Minibinder variants against a Pentapetalae serine/threonine protein kinase

A phenylalanine on a target loop marked the site, beside a run of strands with an available backbone edge. The target was a non-specific serine/threonine protein kinase from Pentapetalae, possibly just one domain of it, and the binder had 83 residues. All structures and binding effects described here came from computation, not experiment.

Target sequence: MSSIAISYGENGPVFCGLKSDGSHLVTCYGSNSAIIYGTPAHFPFMGLTAGDGFVCGLLVDSNQPYCWGSSRYVQMGVPQPMIKGAEYLEISAGDYHLCGLREPLTGRLRNYSLVDCWGYNMTRSYRFDGQLQSISAGSEFNCGLFSQNRTVFCWGMKLVAG

Starting binder, the initial lead: MREIENLELEINSIEPKKEGDREYYEVKVTATYEEDGKEKTKNYDFDVIPRGLGDYPDLDEEELFRQILEALYKLVKKEIASE

Backbone model:
Amino acid sequence: MSSIAISYGENGPVFCGLKSDGSHLVTCYGSNSAIIYGTPAHFPFMGLTAGDGFVCGLLVDSNQPYCWGSSRYVQMGVPQPMIKGAEYLEISAGDYHLCGLREPLTGRLRNYSLVDCWGYNMTRSYRFDGQLQSISAGSEFNCGLFSQNRTVFCWGMKLVAG
Amino acid sequence: MREIENLELEINSIEPKKEGDREYYEVKVTATYEEDGKEKTKNYDFDVIPRGLGDYPDLDEEELFRQILEALYKLVKKEIASE
């Protein structure tokens, strides 16, 4: 198995990984029935990420996130895209949200990056100057790694005082 | 991407820095992991801007960095796997 994701919660942990036989199909083990019974049998994924009670993968054919399990904040299935036809290079889930690093616009290397996030009482797109190599979802914030200078830049997602 | 297992991070130092108008923390970490049954170690030096933009939860710096460690774990894992 490759691309391992672990979902935690009161229903016990669930471990999911991609089969390394070239199928990119997911296998999950654990006690959370919403995740286990919701696991897609025939969807190939490029990578997995997990939150509280749910797992998401990046679909090989469409480069769209697909989520299963149960969550009050993240939509199961394919989350509604911010822009029709948007595709993602990677996804990262926090306990109650999901973010995706958008594929570069126009096919040229650009000096900006876009990240779309779902859940946590918000659906929002973020624009950053510079090229993000990778993202990682935190609790109420996210971090990204810029490729040029190896800077980890974190940004908030929630208006805590309001 | 390469498969790695049992990644553990150790934060060696967090040091505030300023270069011109650029303020950040220099965070040095040691990653220990397994690949093909062998234990491996790699050191990283990141410039971390913990409050870049947006509205944050009301967290002090210690708690924010504790949560950033979880984000760094994921970022380092992806970095190692892509080498």

The binder's third strand paired with the backbone of target Val152 and Cys154. The following loop reached target Trp155 and that phenylalanine, Phe141, while the binder's helix lay across target Ser134 to Ser136. Every replacement below was made in the binder.

Variant 1. Leu53Ile changed a loop residue that packed against target Phe128, Phe153 and Trp155 and formed a backbone hydrogen bond with Gly156. The replacement was predicted to weaken binding greatly. Ile53 held no lasting contact, and neighbouring backbone bonds to target Cys154 and Met157 disappeared. Isoleucine branches closer to the backbone than leucine, which may have disturbed the loop's fit.

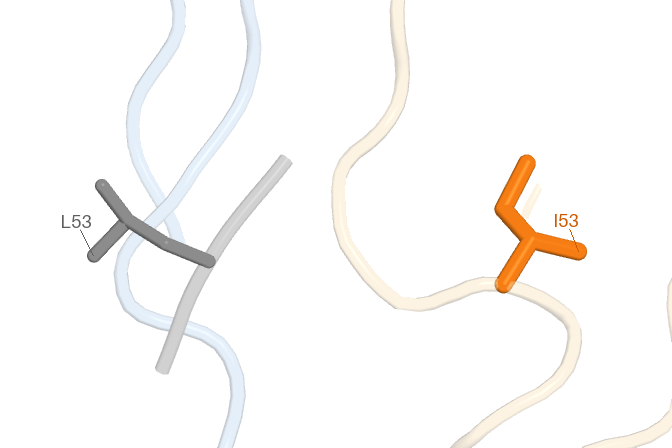
Leu53Ile, with the old binder laid onto the new pose, the old side chain gray and the new one orange; no target residue, blue in these close-ups, is near enough to be drawn. Each close-up shows one of several predicted models, with close polar atoms joined by dashes; the description keeps to bonds found in a majority of the models.

Variant 2. Leu53Trp put a large aromatic ring in place of the same leucine, against the target's three aromatic residues. A steep loss of binding was predicted, and the complex could not be modelled reliably. Together with the isoleucine result, this suggested that the patch needed leucine's size and shape as well as its hydrophobicity.

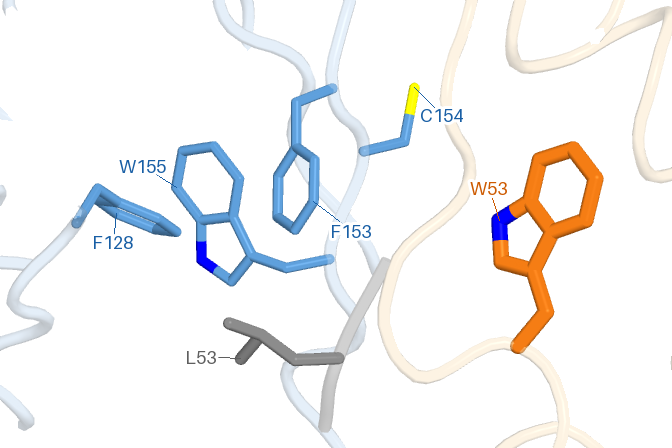
Leu53Trp laid onto the earlier pose, with target Phe128, Phe153, Cys154 and Trp155.

Variant 3. Val48Glu introduced a charge in the third strand, where valine had only grazed target Val152. This was expected to hurt binding badly, and no dependable pose emerged. So small a contact did not explain the loss, though a carboxylate may have been costly in these nonpolar surroundings.

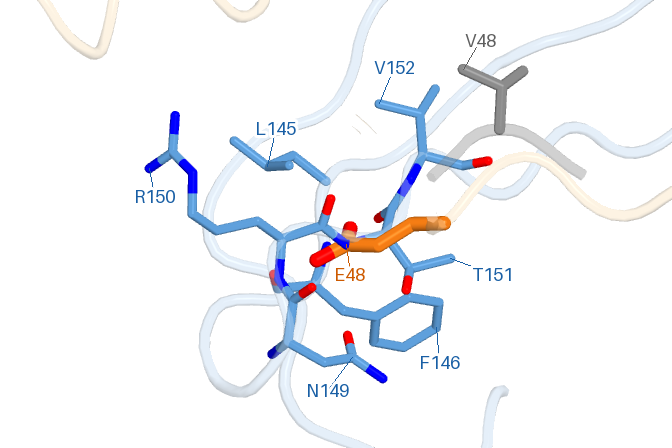
Val48Glu laid onto the earlier pose, with target Leu145, Phe146 and Asn149 to Val152.

Variant 4. Glu3Arg, Tyr44His and Leu64Val altered loop, strand and helix residues that brushed target Ser2, Arg150 and Phe141, respectively. Together they were predicted to weaken binding sharply. Arg3 had no stable partner, His44 hydrogen-bonded to target Arg150, and Val64 remained marginal. Binder Gln67 even gained contacts with target Ser139 and Glu140, so the interface offered no clear explanation.

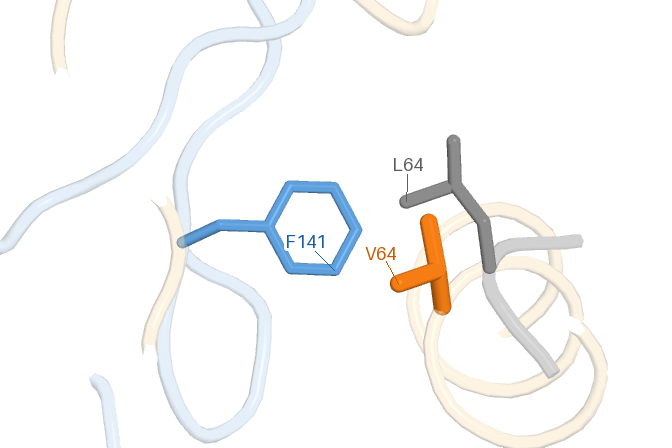
Leu64Val beside target Phe141.

Variant 5. Tyr56Lys, Ala71Ile and Leu75Ile were combined. In the loop, Tyr56 had packed against target Phe141, Trp155 and Gly156 and hydrogen-bonded to the backbone of Cys154 and Trp155. In the helix, Ala71 had touched target Cys143 and Ser136, while Leu75 covered Ser134 to Ser136 and Val152. Binding was predicted to weaken severely, with no trustworthy pose. Losing the ring or adding two beta-branched residues to the helix could each have contributed.

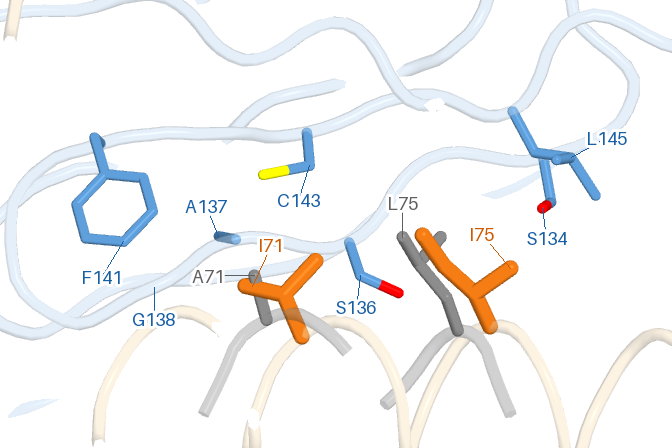
Leu75Ile and Ala71Ile, with target Ser134, Ser136, Ala137, Gly138, Phe141, Cys143 and Leu145.

Variant 6. Asp47Tyr changed a strand residue whose backbone paired with target Val152, while Tyr56His and Leu75Trp revisited the loop tyrosine and helix leucine. The set was expected to hurt considerably, and the binder could not be placed with confidence. Histidine may have been too short to reach tyrosine's partners, or tryptophan too bulky, but neither was tested alone.

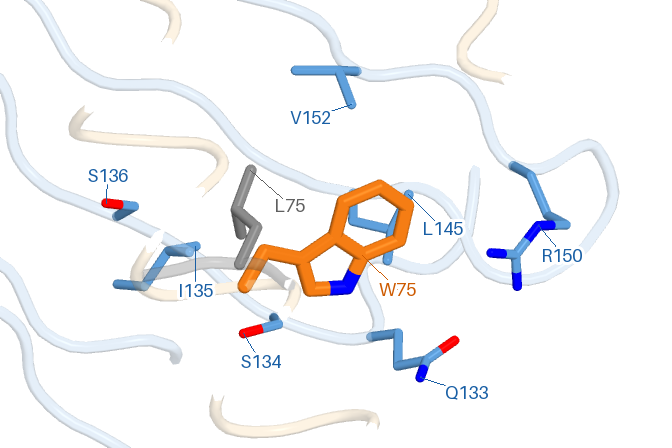
Leu75Trp laid onto the earlier pose, with target Gln133 to Ser136, Leu145, Arg150 and Val152.

Variant 7. Phe46Leu came with Gln67Glu and Glu79Lys. Strand residue Phe46 had rested on target Leu145 and Val152. In the helix, Gln67 had contacted target Ser139 and Phe141, and Glu79 had bonded to target Gln133 and Arg150. Predicted binding was essentially unchanged, and the lead stayed. Leu46 kept only Val152, Glu67 formed a salt bridge with target Lys158, and Lys79 lay against Leu145. Binder Glu26 and Asp45 took over the pairing with Arg150, perhaps offsetting the losses.

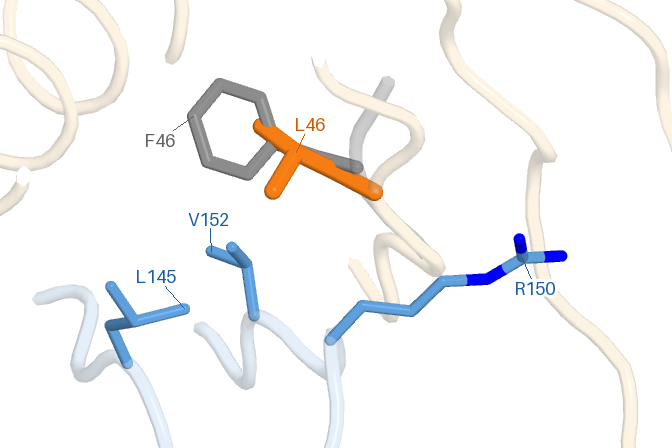
Phe46Leu, with target Leu145, Arg150 and Val152.

Variant 8. Leu75Val shortened the helix residue covering target Ser134 to Ser136 and Val152. On its own it was predicted to weaken binding drastically, and no convincing pose was found. Valine probably fell short of the surface that leucine filled, and it also suits helices less well.

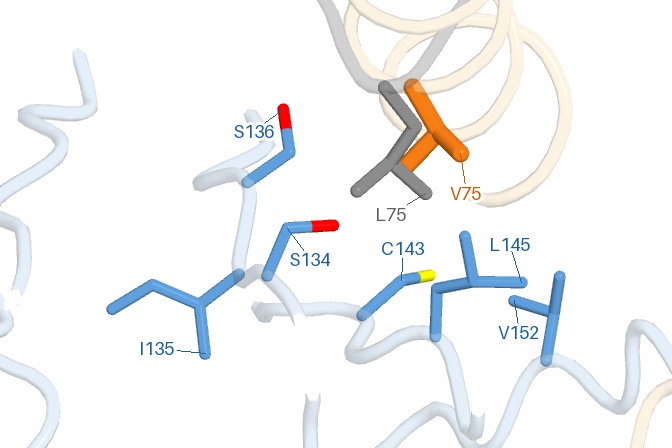
Leu75Val, with target Ser134 to Ser136, Cys143, Leu145 and Val152.

Variant 9. Ile49Trp enlarged a strand residue that lay on target Thr151 and Phe153 and paired its backbone with Val152 and Cys154. The prediction was for much weaker binding. Trp49 kept the pairing and Phe153 but lost Thr151. The binder's loop also rearranged its backbone bonds, and Tyr56 stopped packing against target Trp155, suggesting that the extra bulk had unsettled it.

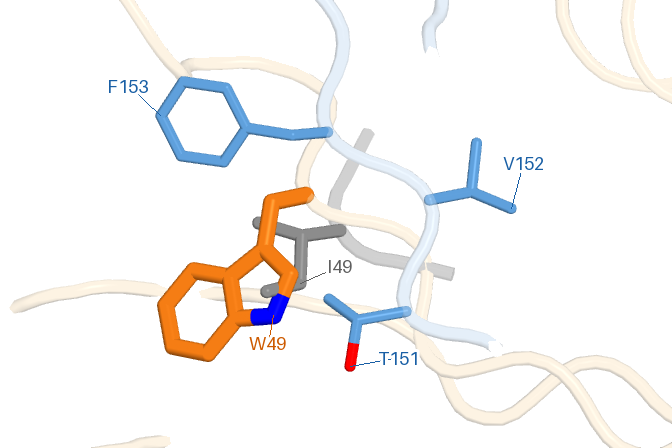
Ile49Trp, with target Thr151, Val152 and Phe153.

Variant 10. Tyr24Phe, Phe46Tyr and Arg51Lys were all conservative. Tyr24, in the second strand, had no persistent target contact, Phe46 sat on target Leu145 and Val152, and loop residue Arg51 skimmed target Cys154. The trio was predicted to strengthen binding and became the current lead. Tyr46 added packing against target Arg150, which also gained a hydrogen bond from the backbone of binder Asp45. Positions 24 and 51 gained nothing, so Tyr46 was a plausible but unisolated cause.

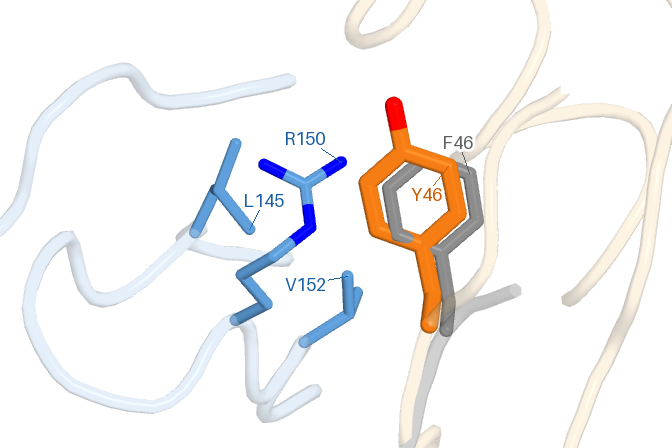
Phe46Tyr, with target Leu145, Arg150 and Val152.

Variant 11. Leu75Met replaced a leucine that, in the current lead, touched target Ser134 to Ser136, Leu145 and Val152. It was expected to hurt binding substantially. Met75 reached target Cys143 and Gly144 but left Ser134 and Ile135. With the other replacements here, this pointed to a close fit for leucine that a flexible, unbranched chain could not reproduce.

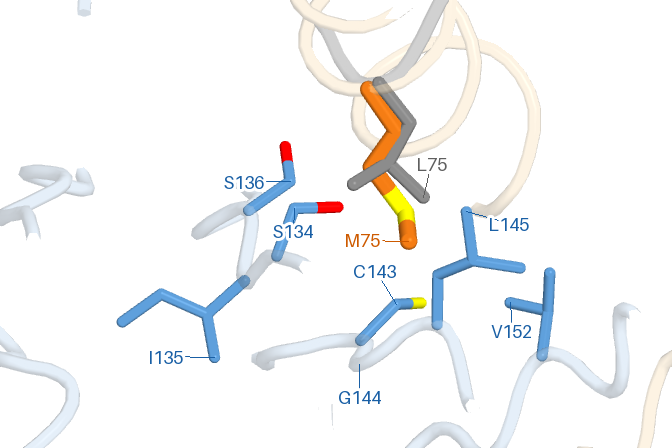
Leu75Met, with target Ser134 to Ser136, Cys143 to Leu145 and Val152.

Variant 12. Glu79Arg reversed the charge of a helix residue that packed against target Leu145 and formed a salt bridge with Arg150. Predicted binding weakened markedly. Arg79 kept only the packing, and Arg150 paired with binder Asp47 while losing its bond to the Asp45 backbone. The lost bridge probably mattered, although charge alone was an incomplete explanation, since lysine had been tolerated among the replacements of variant 7.

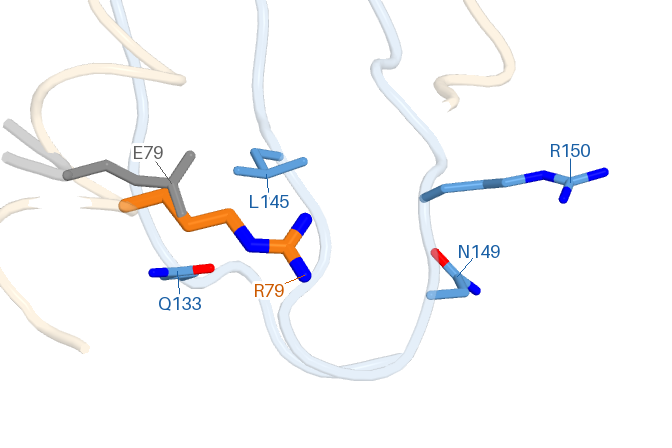
Glu79Arg, with target Gln133, Leu145, Asn149 and Arg150.

Variant 13. Glu79Asp kept the negative charge facing target Arg150 but shortened the chain lying on Leu145. This was predicted to weaken binding by a wide margin. Asp79 lost both partners and merely approached target Gln133, and the Asp45 backbone bond vanished again. The acid apparently needed glutamate's reach.

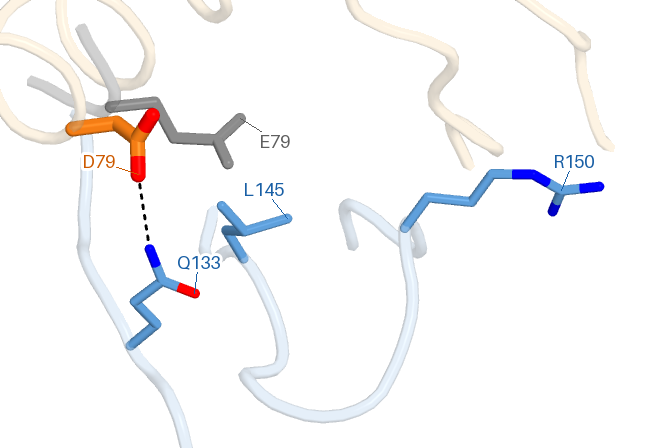
Glu79Asp, with target Gln133, Leu145 and Arg150.

Variant 14. Ala71His enlarged a helix residue whose only packing partner in the current lead was target Cys143. It was expected to help binding and was carried forward. His71 packed against target Ser136, Ala137, Phe141, Asn142 and Cys143, hydrogen-bonding to the Ser136 side chain and the backbone of Ser136 and Phe141. Binder Leu59 also reached Phe141 and Gln67 bonded to target Glu140, although binder Glu63 came near that like charge. The flat, polar ring seemed to fill spare room while satisfying polar groups, which the isoleucine of variant 5 could not have bonded to.

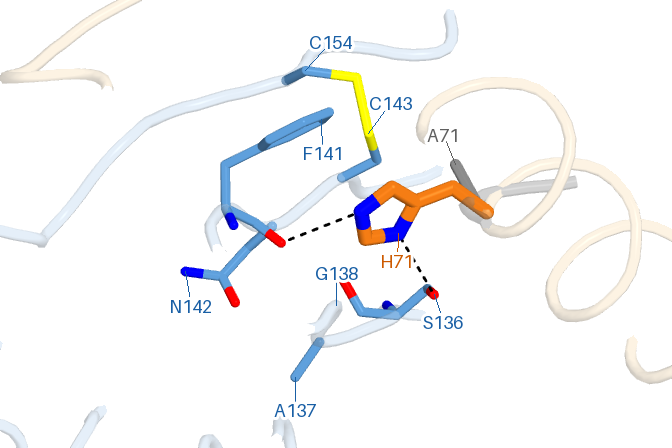
Ala71His, with target Ser136 to Gly138, Phe141 to Cys143 and Cys154.

Variant 15. Tyr44Met and Asp45Glu in the third strand accompanied Leu69Ala in the helix. Tyr44 had just touched target Arg150, Asp45 had bonded to it through the backbone, and Leu69 had no regular target partner. Little change in binding was predicted, so the lead was retained. Met44 and Glu45 only brushed Arg150, and Ala69 remained without a partner. Binder Leu72 lost target Val152, while Glu79 packed against target Leu145 and Ser82 bonded to target Gln133, changes that may have balanced out.

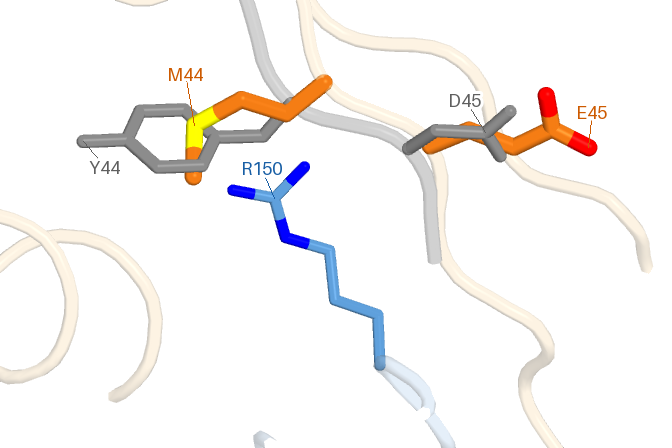
Asp45Glu and Tyr44Met beside target Arg150.

The best design was variant 14, carrying Tyr24Phe, Phe46Tyr, Arg51Lys and Ala71His. It had a confidently modelled interface and was predicted to bind far more strongly than the starting binder.

Final binder sequence: MREIENLELEINSIEPKKEGDREFYEVKVTATYEEDGKEKTKNYDYDVIPKGLGDYPDLDEEELFRQILEHLYKLVKKEIASE

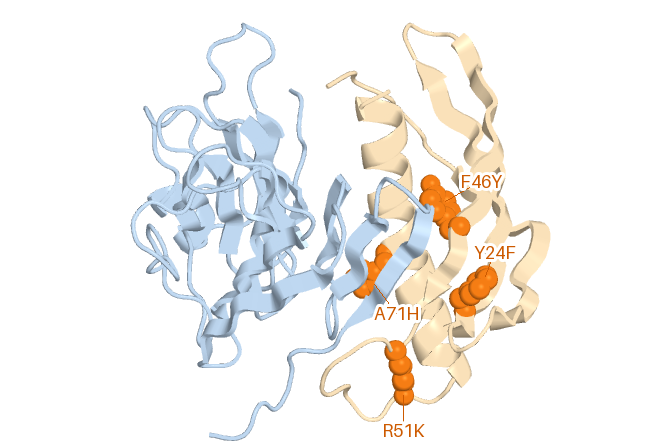
The whole final complex, with the target pale blue, the binder pale orange and side chains that differ from the start as orange spheres.

The predictions favored a binder strand paired with target Val152 and Cys154, with a ring at position 46 over Leu145 and Val152, valine at 48 and isoleucine at 49. In the binder's loop they favored Leu53 against target Phe153. Tyr56 linked target Phe141 and Trp155, though it was only ever replaced alongside other residues.

Along the helix, the predictions favored histidine at 71 for packing and hydrogen bonds between target Ser136 and Phe141, leucine at 75 over Ser134 to Ser136 and Val152, and glutamate at 79 to reach Arg150. They argued against a charge at 48, tryptophan at 49, aspartate or arginine at 79, and exchanging Leu53 or Leu75 even for similar hydrophobic residues.